Substitutions in a minibinder against a STAS/SEC14 domain-containing protein

The target was a STAS/SEC14 domain-containing protein from Neisseriales.

Target sequence: MISIREQDYGLDVALFNEFTLEDFKELEVALMKRIAEHGKPDIFLDLSELKDFTIDMAVEELRFVRAHDKELGRVAIVVEDVWIKLAAHIAGLMSHTKVQYFDTAEAAQAWLAGPVAA

Starting binder sequence: SEFVKRSEDWVAAMEVVLKNYPIWPTRRWAKKMVEFALYNAEELIEEIDEYPVKSKELKQIKKALKRLIPKMRKVIKILSQ

The predicted pose of the binder on its target:
């Protein structure tokens, strides 16, 4: 389950329970729109309520990120579950995505509010 | 090059997954992580084969991937029992 909200730097994304292929396709639409309208979005990704994900989603996410690696900015992640964090870290190594982890949403969003457009 | 460095980090990450597959919280999680790693190992070999510049580093990375793939398949088989 996914929630997407627009911000000045790009998108705020929250994932709940299970991240599915249907959820990713919703995110893909929002990202492509943001890329077209404003360019190079930064992403705040709140994984604190995420418990699981599907393999078909992980495959399609990786294909998307590899295809659009120069069109995406930074990803700031909040995560509490050690296994979800490890899975996210491994996925990040498989792409060009600039990822940083934070203990709180406030810290993550503050980092994205800095001068990233440079 | 950045592709070589990222590919080396990818191999290291996959080795971590294989070494530590029993520590995942469930057999289903462990299997899922190794299946994802297997998919990505096969994709990375294709990317290396399509990469326009040949290098010793990329040959070594591809060789490492080819050693890891049968290990990943074995772990998936164990976790499917």
């Amino acid at each position: 389950m996914i929630s997407i909200r627009e911000q000045d730097y790009g998108l705020d994304v929250a994932l709940f329970n299970e991240f599915t292929l249907e959820d990713f396709k919703e995110l893909e639409v929002a990202l492509m729109k943001r890329i077209a309208e404003h360019g190079k979005p930064d992403i705040f990704l709140d994984l604190s309520e995420l418990k699981d994900f599907t393999i078909d989603m992980a495959v399609e996410e990786l294909r998307f990120v590899r295809a659009h690696d120069k069109e995406l900015g930074r990803v700031a992640i909040v995560v509490e579950d050690v296994w979800i964090k490890l899975a996210a870290h491994i996925a990040g190594l498989m792409s060009h995505t600039k990822v940083q982890y934070f203990d709180t949403a406030e810290a993550a969003q503050a980092w994205l509010a800095g001068p990233v457009a440079a | 090059s950045e592709f070589v460095k990222r590919s080396e980090d990818w191999v290291a990450a996959m080795e971590v997954v294989l070494k530590n597959y029993p520590i995942w919280p469930t057999r289903r999680w462990a299997k899922k992580m190794v299946e994802f790693a297997l998919y990505n190992a096969e994709e990375l070999i294709e990317e290396i084969d399509e990469y326009p510049v040949k290098s010793k580093e990329l040959k070594q990375i591809k060789k490492a991937l080819k050693r890891l793939i049968p290990k990943m398949r074995k772990v998936i088989k164990i976790l499917s029992q």

All structures and outcomes were computed from predictions of the binding interface, and none was measured.

W10Y left the binder about equally potent in predicted binding. In the binder's first helix, W10 had rested against target M94, whereas tyrosine also reached I90 and L93. Binder R6 gained hydrogen bonds to the target backbone at L93 and S95, and binder D9 met L93. These additional contacts brought no clear benefit, and the starting design remained the parent sequence.

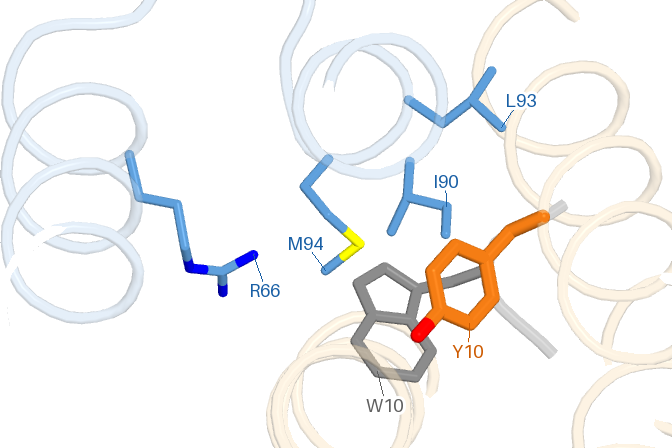
W10Y is shown near target R66, I90, L93 and M94, with the old side chain gray, the new one orange and target residues blue. In every panel, a dashed line is a polar contact in that particular model; a bond that most other predictions lack is treated as absent in the text.

For E47K, the predicted verdict on binding was unfavorable. E47, in the binder's second helix, had lain against target R66, so the substitution plausibly replaced an attraction with repulsion between positive charges. The variant could not be placed reliably on the target, which left that explanation tentative. It was not retained.

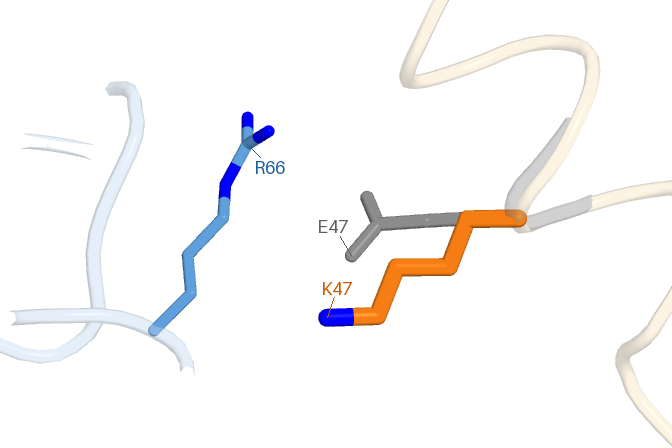
E47K is shown beside target R66, with the variant superimposed on the pose of the parent sequence.

According to the model, P25L probably lowered affinity. P25 sat in a binder loop and touched target W83. Proline restricts the backbone and may have held this loop in a suitable shape, but the variant's binding geometry was too uncertain to reveal what leucine did. Proline was kept.

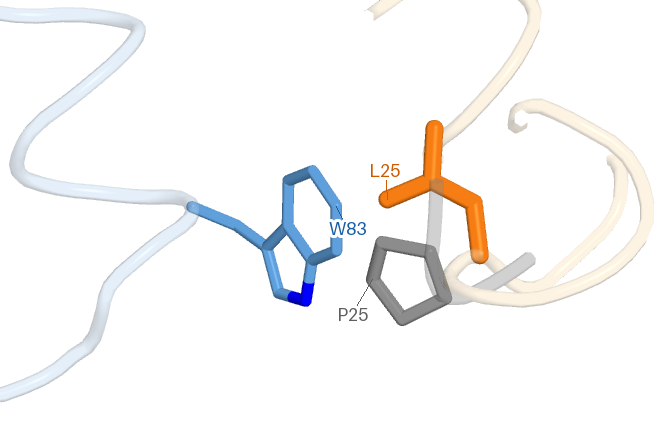
P25L is shown with target W83.

In brief, N40T was predicted to be far better. N40, in the binder's second helix, had only grazed target L62, R66 and M94, while threonine settled against M94. Its methyl group may suit this nonpolar neighbor better than an amide does. The binder's first helix also adjusted: R6 and D9 engaged target L93 and M14 reached target I90, although R6 no longer lay against target H96. This variant became the parent sequence.

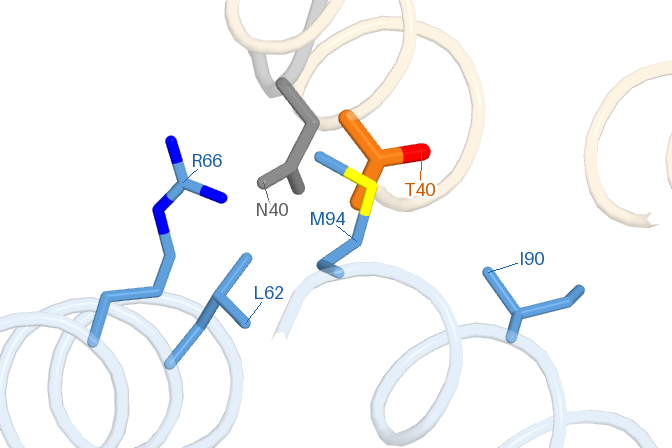
N40T is shown among target L62, R66, I90 and M94.

D9N appeared in the predictions to render the binder less potent than the new parent sequence. Both aspartate and asparagine at this first-helix position contacted target L93, so the contacts did not explain the decline. The negative charge may have mattered in some less direct way, and D9 was retained.

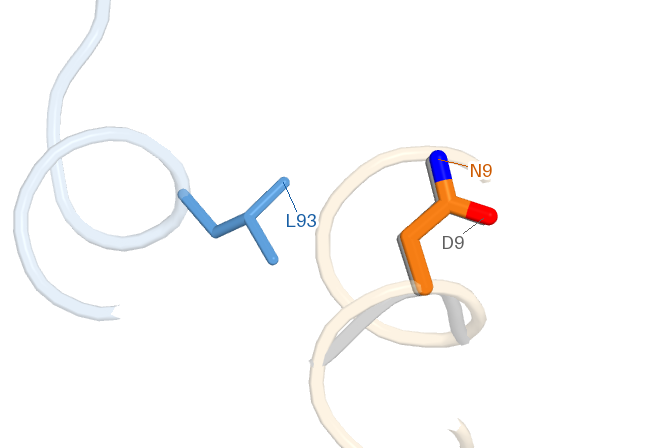
D9N is shown next to target L93.

The computed verdict on E47A was strongly unfavorable. In the parent sequence, binder E47 now formed a salt bridge with target R66, which the short, uncharged alanine scarcely reached. Among other shifts, binder T40 exchanged target M94 for L62. Together with the lysine variant, this suggested that a negative charge was valuable here, and glutamate stayed.

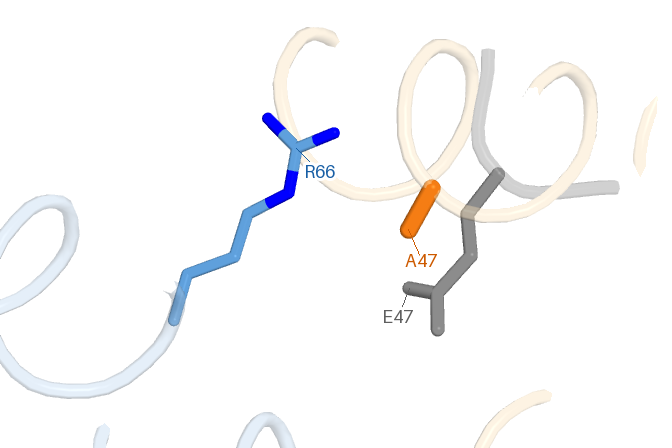
E47A is shown opposite target R66.

Per the model, F36V probably caused a large loss of affinity. From the binder's second helix, F36 had spanned target A58, L62, I90 and A91. Valine reached only I55 and A58, and a new contact between binder E35 and target I55 did not compensate. Hydrophobicity alone was apparently insufficient without the size to bridge these helical stretches of the target. The substitution was discarded.

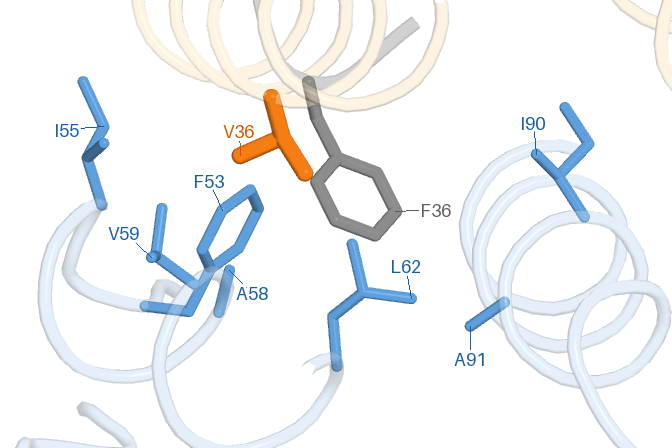
F36V is shown with target F53, I55, A58, V59, L62, I90 and A91.

Put simply, R6M was far worse in predicted binding. R6, in the binder's first helix, had hydrogen-bonded to the backbone of target L93 and leaned on S95. Methionine, whose side chain cannot donate such a bond, lay against target R66 instead. Binder W10 also lost target L93, and binder V17 and M33 lost target L86, so the penalty may have reflected a wider disturbance of the interface. Arginine was kept.

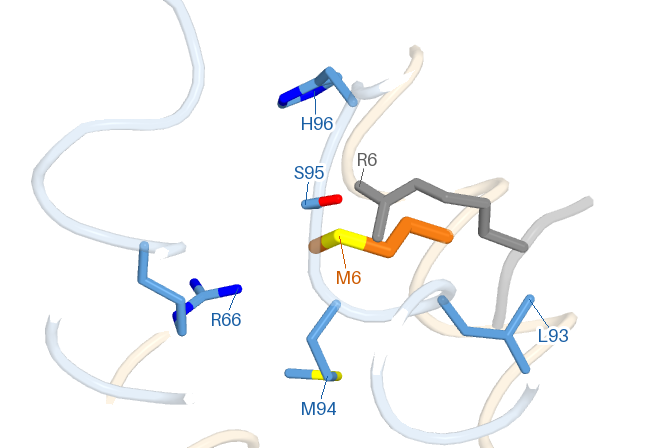
R6M is shown with target R66, L93, M94, S95 and H96.

W10V was predicted to make the binder more potent than the parent sequence. Valine preserved tryptophan's contacts with target L93 and M94 using much less bulk, perhaps allowing the first helix to seat differently. Binder A13 replaced M14 against target I90, binder E35 replaced K32 against target I55, and binder P25 lost touch with target W83. The substitution was carried forward alongside N40T.

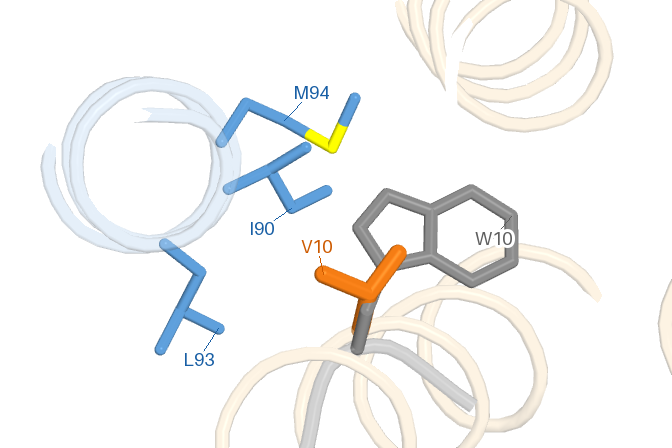
W10V is shown beside target I90, L93 and M94.

For E43L, the modelled verdict was neutral. E43, in the binder's second helix, had made only marginal contact with target R66 and M94. Leucine engaged both more fully and added L62. The gain in nonpolar contact may have been offset by removing a negative charge near R66, and the parent sequence was unchanged.

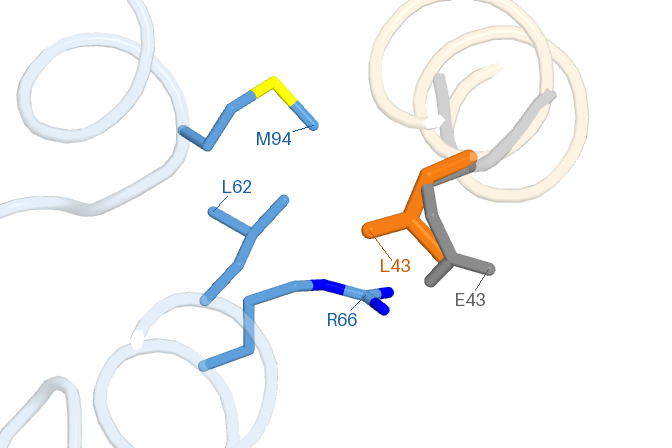
E43L is shown near target L62, R66 and M94.

The model indicated that W29F probably raised affinity. At this position in the binder's second helix, phenylalanine contacted the same target residues as tryptophan, namely D52, F53, W83 and I84. The contacts therefore offered no explanation, although the smaller ring may have fitted the site more comfortably. W29F joined the parent sequence.

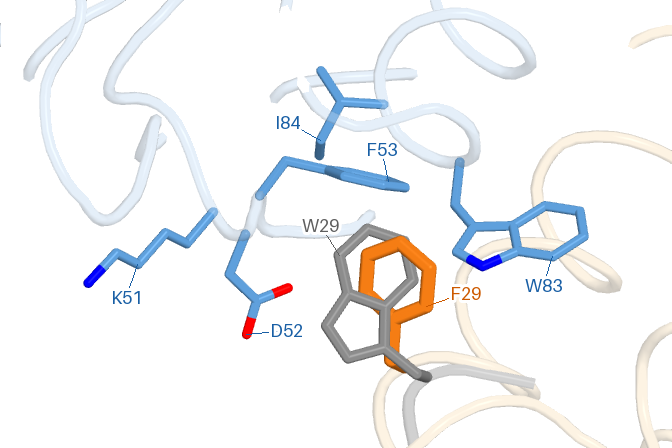
W29F is shown among target K51, D52, F53, W83 and I84.

In a word, the prediction for W24M was better. Both side chains at this binder loop position lay against target W83, but with methionine the neighboring binder P25 regained its own contact with W83. A flexible nonpolar chain may have let the loop approach the target's indole ring more easily than a rigid, bulky one. This variant became the parent sequence.

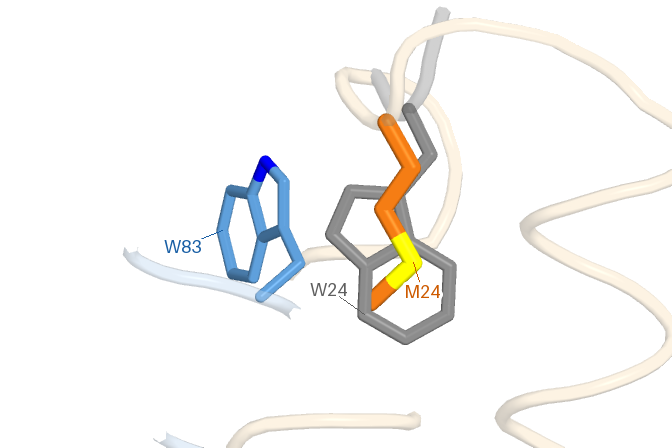
W24M is shown next to target W83.

R6T left the binder's expected potency about equal to that of the parent sequence. Binder R6 had by then been hydrogen-bonded to the backbone of target S95. Threonine instead touched target L93, and a salt bridge between binder E43 and target R66 disappeared. Arginine thus seemed replaceable by a small polar residue, although methionine had fared poorly in an earlier background. R6T was not adopted.

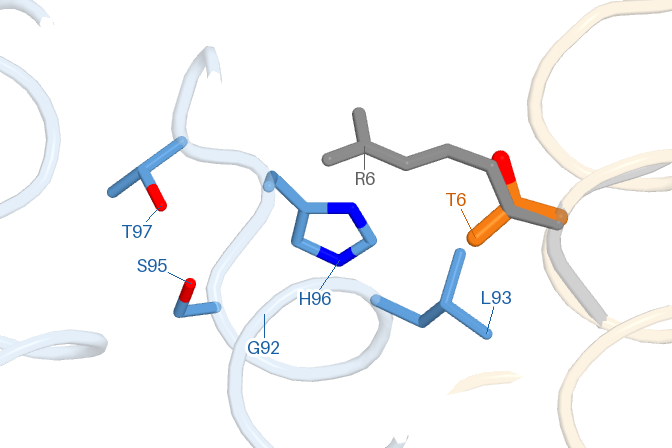
R6T is shown with target G92, L93, S95, H96 and T97.

With V10S, the computed verdict on binding was neutral. Binder V10 had sat against target L93 and M94, which serine merely brushed. Since tyrosine had matched tryptophan and serine now matched valine, the earlier gain at this position probably owed more to removing bulk than to valine's own contacts. Valine remained in place.

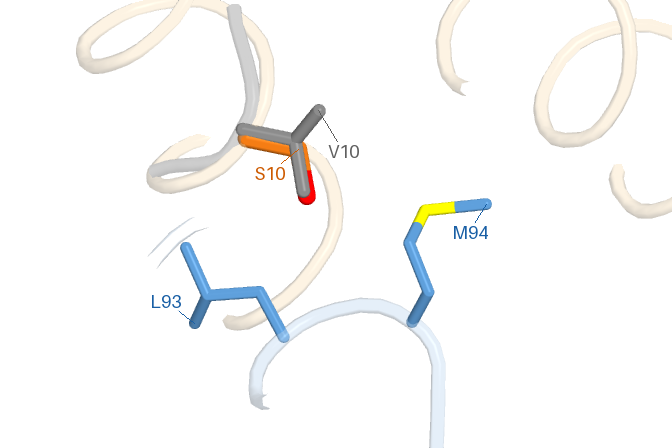
V10S is shown beside target L93 and M94.

According to the model, E35F probably made little difference to affinity. Glutamate and phenylalanine at this position in the binder's second helix each contacted only target I55. The aromatic ring found no further partner, which may explain why greater hydrophobicity brought no advantage. The parent sequence stayed as it was.

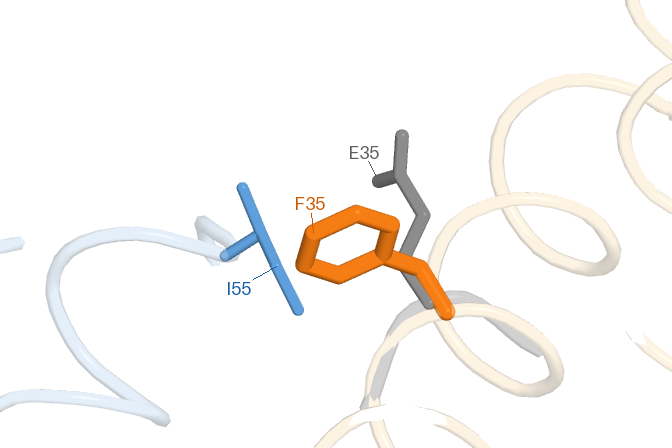
E35F is shown with target I55.

The predicted outcome of A13T was, in short, worse. A13, in the binder's first helix, had rested on target I90. Threonine kept that contact and added L86, but binder V10 lost target M94. The branched side chain may have crowded a closely fitting surface, and threonine also favors helices less than alanine does. Alanine was retained.

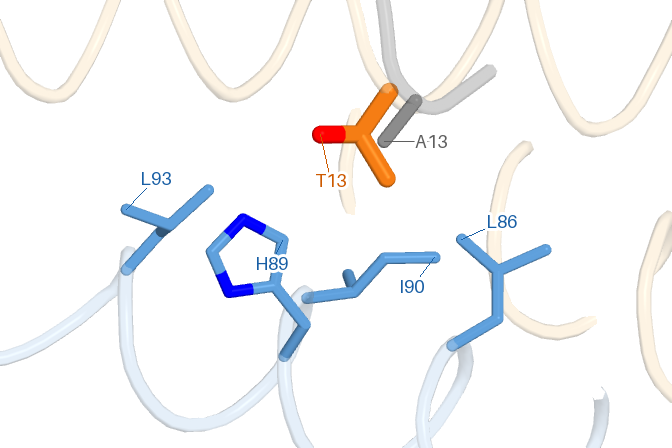
A13T is shown near target L86, H89, I90 and L93.

F29E was expected to render the binder less potent. The ring of binder F29 had nestled among target D52, F53, W83 and I84, whereas glutamate gave up that packing and brought a negative charge close to D52. Binder M33 also shifted from target F53 and L86 to W83. Repulsion and the loss of aromatic contact probably both contributed, and the variant was set aside.

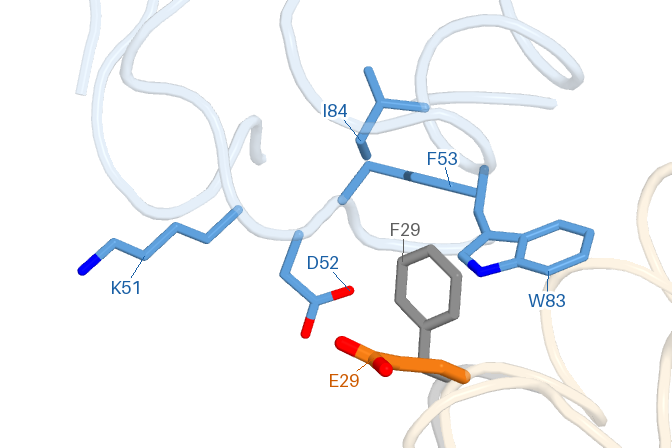
F29E is shown among target K51, D52, F53, W83 and I84.

For F36W, the predicted verdict was neutral. Tryptophan preserved the contacts of binder F36 with target A58, L62, I90 and A91, and also met A87 and hydrogen-bonded to its backbone. Binder Y39, however, lost target L62, possibly cancelling any gain. Read alongside F36V, this suggested that either large aromatic residue could fill the site. Phenylalanine was kept.

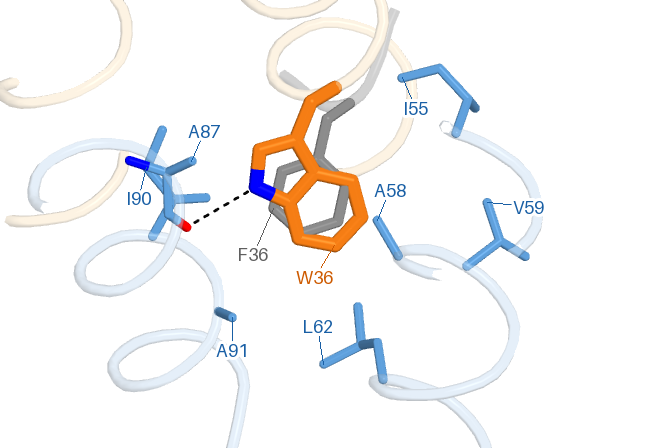
F36W is shown with target I55, A58, V59, L62, A87, I90 and A91.

The best design overall carried W10V+W24M+W29F+N40T. It was predicted to bind far better than the starting design, and its interface was modelled with confidence.

Final binder sequence: SEFVKRSEDVVAAMEVVLKNYPIMPTRRFAKKMVEFALYTAEELIEEIDEYPVKSKELKQIKKALKRLIPKMRKVIKILSQ

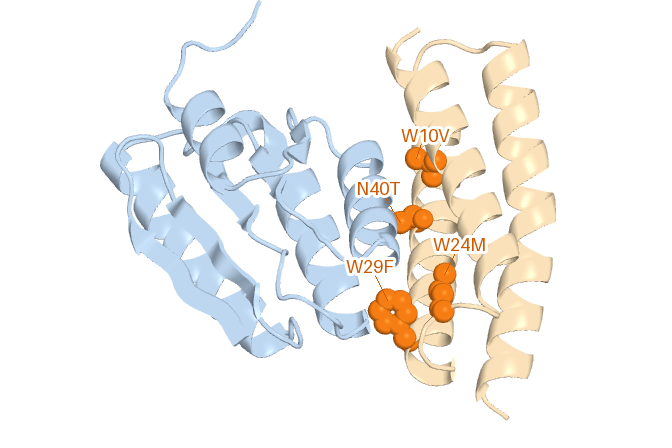
The whole final complex is shown with the target pale blue, the binder pale orange and the side chains that differ from the start as orange spheres.

Taken together, the predictions favored a binder that covered a largely nonpolar target surface with side chains of appropriate size and met the charges beside it with opposite ones. In the binder's second helix, they favored a large aromatic residue at position 36, bridging target A58 and L62 to I90 and A91, along with phenylalanine at 29 against target F53, W83 and I84. Threonine was preferred at 40, against target M94, and glutamate at 47, opposite target R66. Binder K32 also formed a salt bridge with target D52, but was never varied.

In the binder's first helix, the predictions favored small residues at 10 and 13, particularly alanine at 13 facing target I90, together with aspartate at 9 and a polar residue such as arginine or threonine at 6. In the loop, they favored methionine at 24 and proline at 25 against target W83. They weighed against placing like charges near target D52 or R66, removing the charge at binder position 47, shrinking 36 to valine and introducing methionine at 6. Added hydrophobicity at binder positions 35 and 43 brought no predicted benefit.